The target is the head-to-tail adaptor from Caudoviricetes.

Target sequence: MTEQNPPLALTLTTSRPADAQEIDDLINGTGAMMWSWWSGWAKKTVDGVDGWEFAHDNADTEIEGAGDVTTWVSNQQIFDAAGRFIAEGRLQYDVKDVMTESIGYLDASDADVVLQYAVLGEAIFG

Starting minibinder sequence: MKKFGKGMSDEEIKRKLKKSIEYLIEAIEERDEEMARAQAHNIITLIIAADDKEAADEYVNSL

Modelled complex:
């Protein structure tokens, strides 16, 4: 341990209040769900936690004939995925609006990646 | 890369239609009007794609 002589760093952490309506707008308002690997979605509360259920293609591409998979994620998991996407510097447009107003300002492509992060852990389809 | 009608085979369109109808029925049973409208809109785009994949892409892009 060399805390007297570590690499120099400036660490900034920001957050803002979030509204569950942002997730509705992300899913239904951006066009993300029109990609061919999404087949269905619904609000679902599991064990008292609000979230969303997604029916989507099986990420295991080596399995011939694999049917739809259903995955549930919490609202917070979706926001965590959006935070990851933003932290990666991958926003193409509307950076200020996404960071200050709503994740529903993401375009269809970025919104799809965020939802894949939440549902699959990484962007696999596309 | 085409992500809408042209990005789907006829088999994929049929599969997505079946799943979207299931979610529409569930939304109706739950009396979730917003979700029912979202699923219905998706079904409309899939029906257009089942007939003419280019027309479906034009429709979606006009929204």
């Amino acid at each position: 341990m060399t805390e007297q002589n570590p690499p120099l760093a400036l660490t900034l952490t920001t957050s803002r209040p979030a509204d569950a309506q942002e997730i509705d707008d992300l899913i239904n308002g951006t066009g993300a769900m029109m990609w061919s690997w999404w087949s269905g979605w619904a609000k679902k509360t599991v064990d008292g936690v609000d979230g969303w259920e997604f029916a989507h293609d099986n990420a295991d591409t080596e399995i011939e004939g694999a049917g739809d998979v259903t995955t549930w994620v919490s609202n917070q998991q979706i926001f965590d995925a959006a935070g990851r996407f933003i932290a990666e510097g991958r926003l193409q447009y509307d950076v200020k609006d996404v960071m200050t107003e709503s994740i529903g300002y993401l375009d269809a492509s970025d919104a799809d990646v965020v939802l894949q992060y939440a549902v699959l852990g990484e962007a696999i389809f596309g | 890369m085409k992500k809408f009608g042209k990005g789907m085979s006829d088999e994929e369109i049929k599969r997505k239609l079946k799943k979207s109808i299931e979610y529409l029925i569930e939304a109706i049973e739950e009396r979730d009007e917003e979700m029912a409208r979202a699923q219905a809109h998706n079904i409309i785009t899939l029906i257009i794609a089942a007939d003419d994949k280019e027309a479906a892409d034009e429709y979606v892009n006009s929204l």

All structures and effects on binding described here are inferred by computation, and none has been observed experimentally.

The first mutant, Y23H in helix 1 of the binder, is expected to reduce affinity. It trades tyrosine for a smaller, more polar ring, but neither design can be placed reliably on the target, so contacts offer no explanation. The starting design remains the running best.

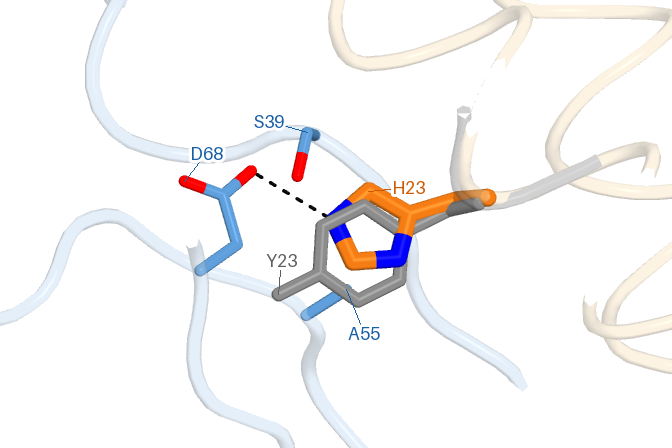
Binder edit Y23H near target S39, A55 and D68, with the old binder overlaid on the new pose, the old side chain gray, the new one orange and target residues blue. In every panel, a dashed line is a polar contact in that particular model; the text counts only contacts that most of the models share.

K16L, which replaces a positive charge in helix 1 with a hydrophobic side chain, also lowers predicted affinity. The binding geometry stays uncertain, and the edit is dropped.

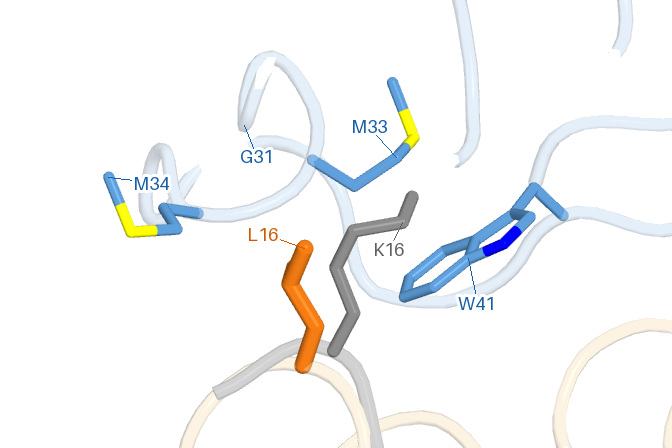
Binder edit K16L near target G31, M33, M34 and W41, with the old binder overlaid on the new pose.

With E26S, which removes an acidic side chain from helix 1, affinity is again expected to fall. There is no dependable model of the complex to show why, and binder E26 stays.

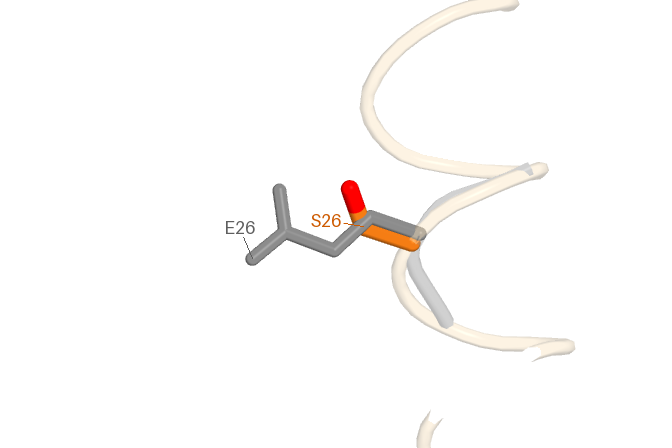
Binder edit E26S, with the old binder overlaid on the new pose and no target residue near enough to draw.

N42K, in helix 2, is expected to enhance affinity greatly. The binder, unsettled with asparagine here, now takes a well-defined position. Its K42 packs against target M34 and W41 and hydrogen-bonds to the backbone of target M33, M34, W35 and W38. Lysine carries a compact ammonium group on a long hydrocarbon stem, which probably lets it reach past the hydrophobic side chains into a cluster of carbonyl oxygens. This mutant becomes the running best.

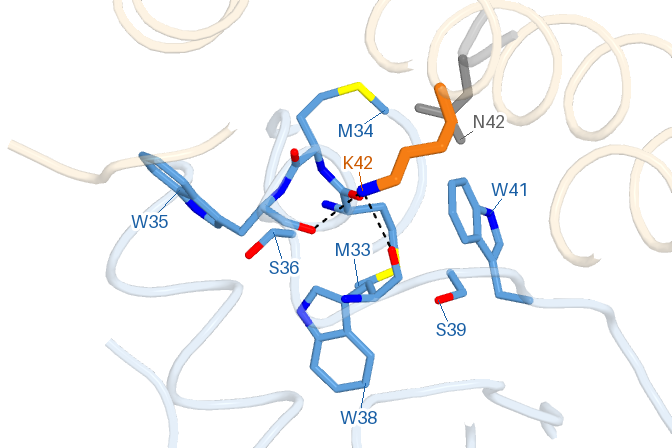
Binder edit N42K among target M33, M34, W35, W38 and W41.

Combining K42R with N61L in helix 3 brings a large expected loss of affinity. Binder R42 keeps the packing and the bonds to target M33 and W38, but loses those to M34 and W35. Binder position 61 gives up a marginal contact with target W35, and binder F4 leaves target S36. The broad, flat guanidinium group may fit the carbonyl cluster poorly, though N61L could share the blame. Neither edit is kept.

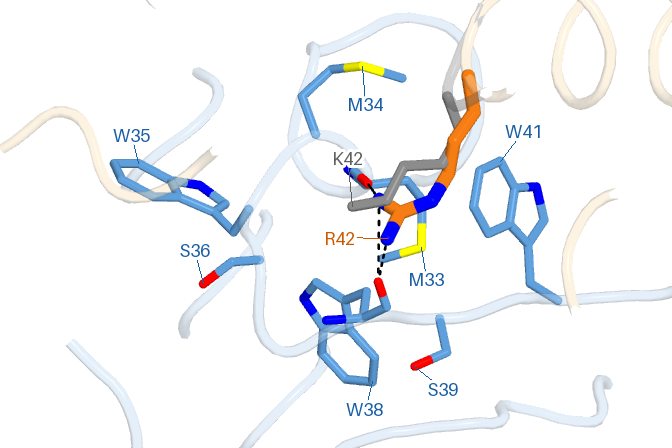
Binder edit K42R among target M33, M34, W35, W38 and W41.

I43V, in helix 2, leaves predicted affinity essentially unchanged. Neither side chain makes lasting contact with the target, which may be why trimming it matters little. Nearby, binder Q39 shifts its hydrogen bond from the backbone of target S39 to that of W41. The running best retains I43.

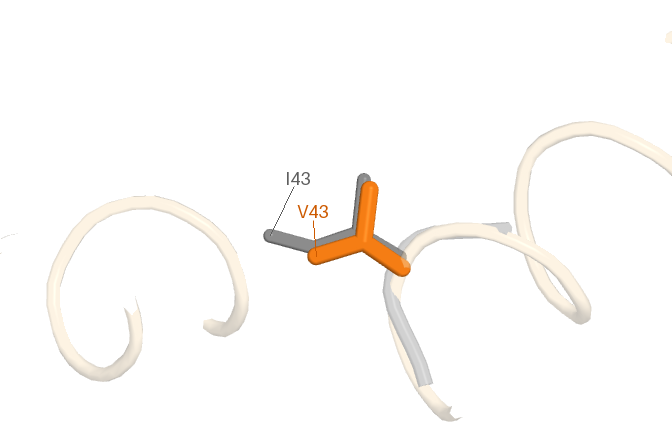
Binder edit I43V, with no target residue near enough to draw.

Together, the helix 2 edits Q39L and T45A are expected to enhance affinity. Binder L39 gives up glutamine's hydrogen bond to the backbone of target S39 but still lies against target W41, while binder position 45 only grazes target M34 in either form. Elsewhere, binder S20 gains a main-chain hydrogen bond with target S39, and binder K3 and M35 meet target W35 and N28, respectively. Binder F4 loses its packing on target W35 and S36, and binder E26 its salt bridge to target K44. Leucine may be the better partner for the tryptophan ring, but the two effects cannot be separated. Both edits are carried forward.

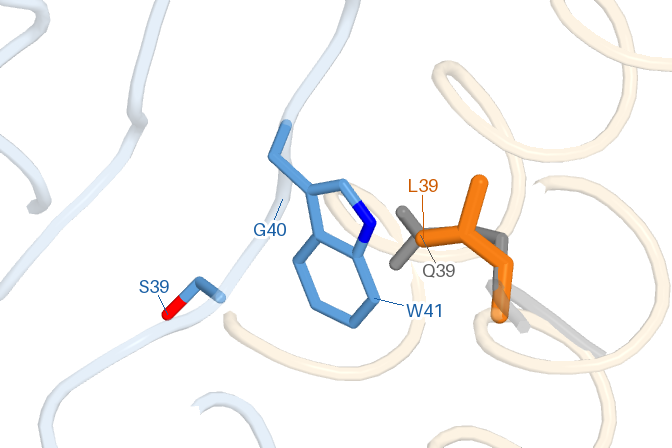
Binder edit Q39L beside target S39, G40 and W41.

No appreciable change in affinity is expected from K3I, in the N-terminal loop, paired with E34S in helix 2. Binder I3 keeps lysine's contact with target W35 and adds target M34. Binder E34 rests on target N28, close to the like charges of D24 and D25, whereas serine hydrogen-bonds to D24. Both changes look favorable, so the contacts do not explain the flat result. The pair is set aside.

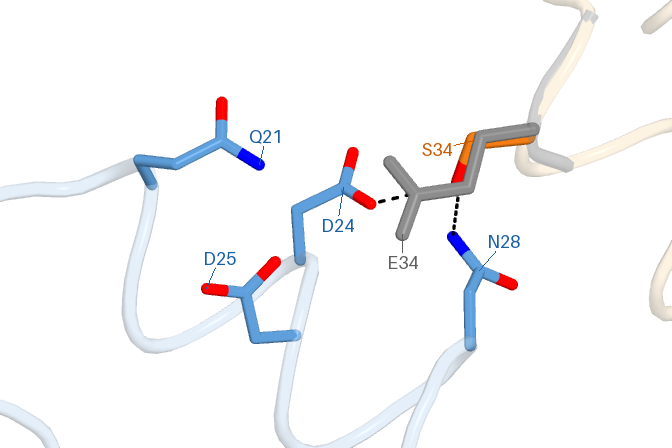
Binder edit E34S beside target Q21, D24, D25 and N28.

The mutant with E26K in helix 1 and H41F in helix 2 is predicted to bind about as well as the running best. Binder position 26 swaps faint contacts with target A42 and K43 for one with E53, and either ring at binder position 41 merely brushes target M34. Both sites seem too peripheral for these edits to matter, and neither is adopted.

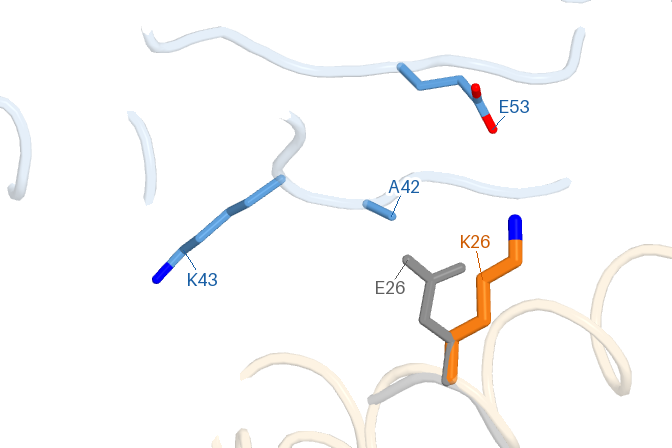
Binder edit E26K beside target A42, K43 and E53.

G5F, in the N-terminal loop, is expected to enhance affinity. Glycine has no persistent contact, and the new ring only skims target M34, but its neighbors rearrange. Binder F4 gains packing on target W35 and A108, and binder K2 replaces K3 against that tryptophan. The benefit is plausibly indirect, with a bulkier, less flexible residue holding the loop in a more useful shape. G5F joins the running best.

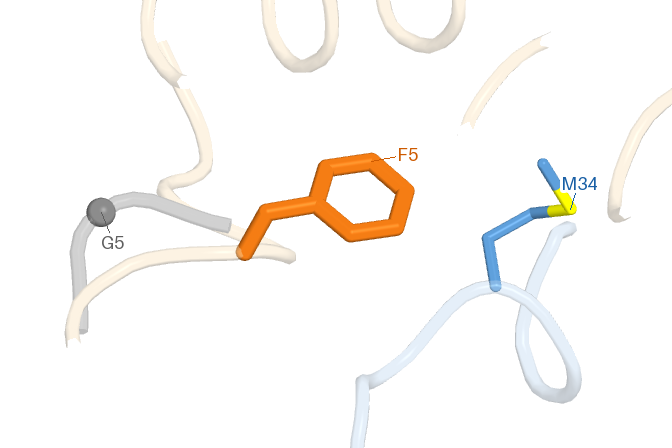
Binder edit G5F near target M34, with the old binder overlaid on the new pose.

Editing the same loop with F4R and F5M reduces expected affinity. Binder R4 still lies against target M34 and W35 but lacks phenylalanine's contact with A108, while binder M5 is as marginal as F5. Binder K2 also loses its packing on target W35 and A108, and binder K42 its bond to target M34. This largely nonpolar patch may prefer an aromatic loop, although neither edit is tested alone. Both phenylalanines stay.

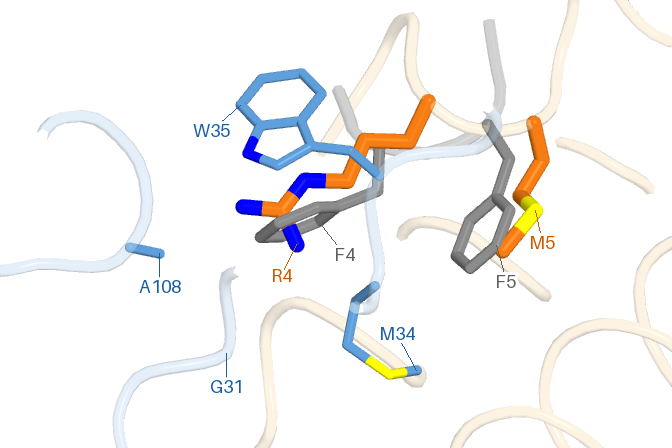
Binder edits F4R and F5M near target G31, M34, W35 and A108.

K42Y is expected to reduce affinity sharply. Without the lysine and its bonds to the target backbone, the binder no longer has a reliable placement. A rigid, neutral phenol presumably cannot stand in for an ammonium group that donates hydrogen bonds in several directions. The running best keeps K42.

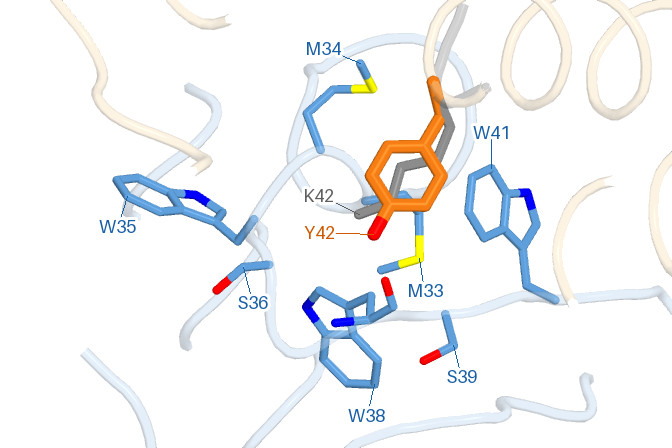
Binder edit K42Y among target M33, M34, W35, W38 and W41, with the mutant overlaid on the earlier design's pose.

Predicted affinity holds steady with K19S in helix 1. Binder K19 lies along target S39 and A55. Serine loses the A55 contact but adds a hydrogen bond to the S39 backbone, and binder K16 gains packing on that same residue. These changes may offset one another, and the edit is not taken up.

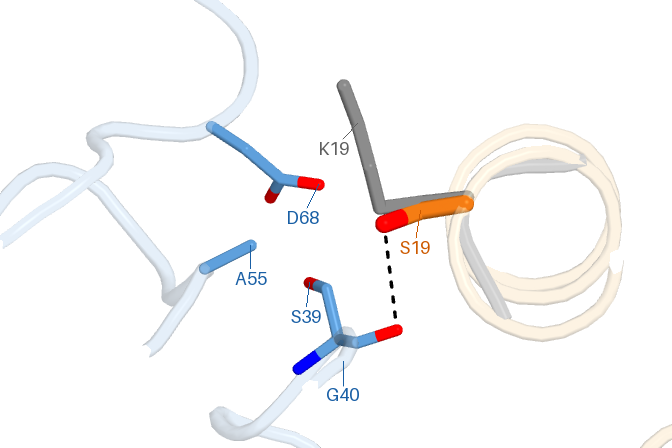
Binder edit K19S beside target S39, G40, A55 and D68.

K19R is likewise expected to have little effect on affinity. Arginine keeps the contact with target S39 and exchanges the one with A55 for a salt bridge to D68 and a hydrogen bond to T70. Such polar links may only repay the cost of shedding water and ordering a long side chain. Binder K19 remains.

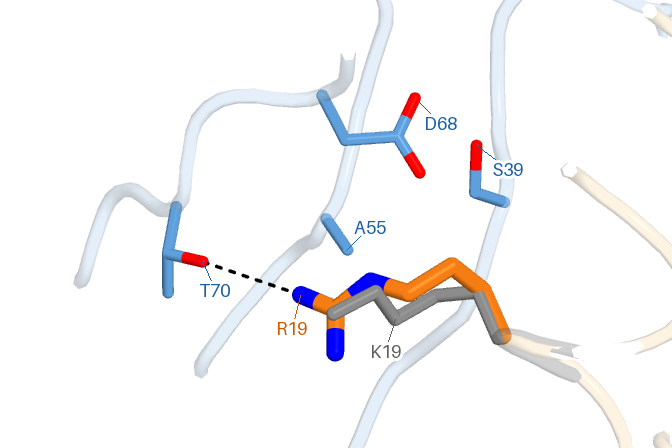
Binder edit K19R beside target S39, A55, D68 and T70.

A38S, in helix 2, is about neutral for predicted affinity. Serine preserves alanine's packing against target N28 and adds a hydrogen bond to it, perhaps no better than the bonds both groups could make with water. The running best is unchanged.

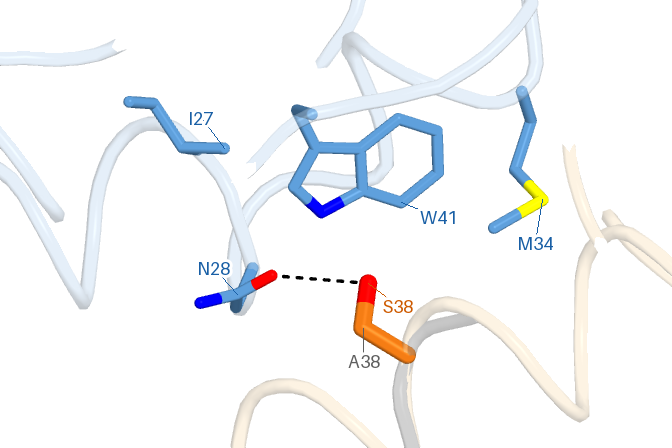
Binder edit A38S beside target I27, N28, M34 and W41.

For F5I combined with K42H, a steep drop in affinity is expected. Binder H42 bonds to the backbone of target M33 and W38 and packs on W41, but loses lysine's contacts with M34 and W35. In the loop, binder I5 grazes target S36 instead of M34, and binder K2 and F4 leave target A108. Histidine is probably too short and rigid to satisfy the carbonyl cluster, though the loop edit may contribute. Both edits are dropped.

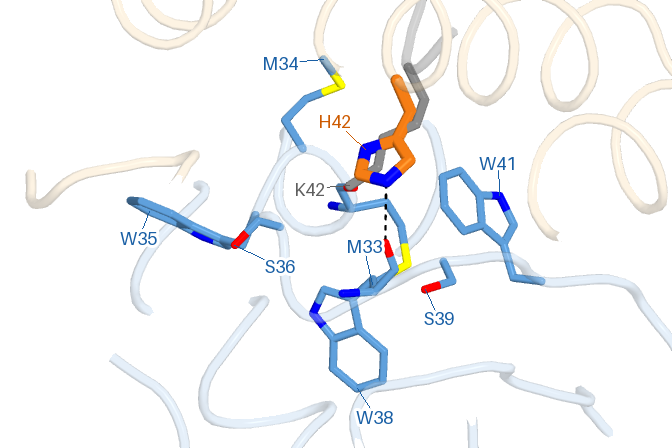
Binder edit K42H among target M33, M34, W35, W38 and W41.

The best design overall carries N42K, Q39L, T45A and G5F. Its interface is modelled with confidence, and its expected affinity is far above that of the start.

Final sequence: MKKFFKGMSDEEIKRKLKKSIEYLIEAIEERDEEMARALAHKIIALIIAADDKEAADEYVNSL

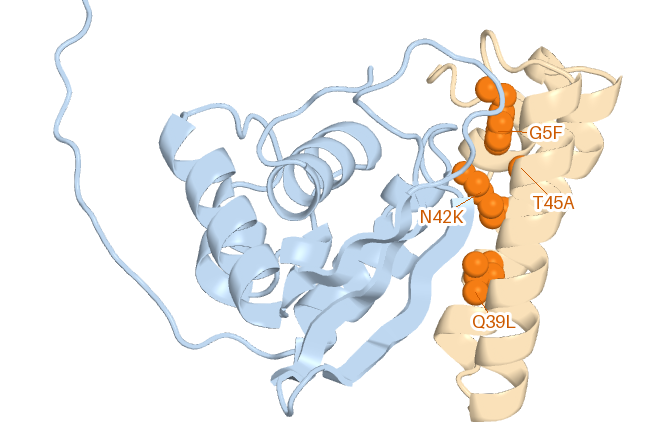
The whole final complex, with the target pale blue, the binder pale orange and the side chains that differ from the start as orange spheres.

Above all, the predictions favor lysine at binder position 42, where it bonds to the backbone of target M33, M34, W35 and W38. Asparagine and tyrosine fare far worse, as do the double mutants containing arginine or histidine. Around this anchor, the favored side chains are nonpolar: binder L39 against target W41, supported only as a pair with A45, and phenylalanines at binder positions 4 and 5, with F4 covering target M34, W35 and A108. Replacing both loop rings is best avoided.

Helix 1 supplies much of the remaining modelled interface. Binder R15 and K16 form salt bridges with target D57 and D68, and binder S20 bonds to the backbone of target S39. Binder Y23 lies across the target's strands and hydrogen-bonds to its E53. These contacts argue for keeping the positive charges and the tyrosine, in line with the losses predicted for K16L and Y23H, although those edits are assessed only in a binder of uncertain placement.

The edits tried at binder positions 3, 19, 26, 34, 38, 41 and 43, some only in pairs, are tolerated without benefit, even when they add a hydrogen bond or salt bridge. The predictions therefore favor preserving the lysine anchor and the nonpolar packing around target M34, W35 and W41 over adding polar contacts elsewhere.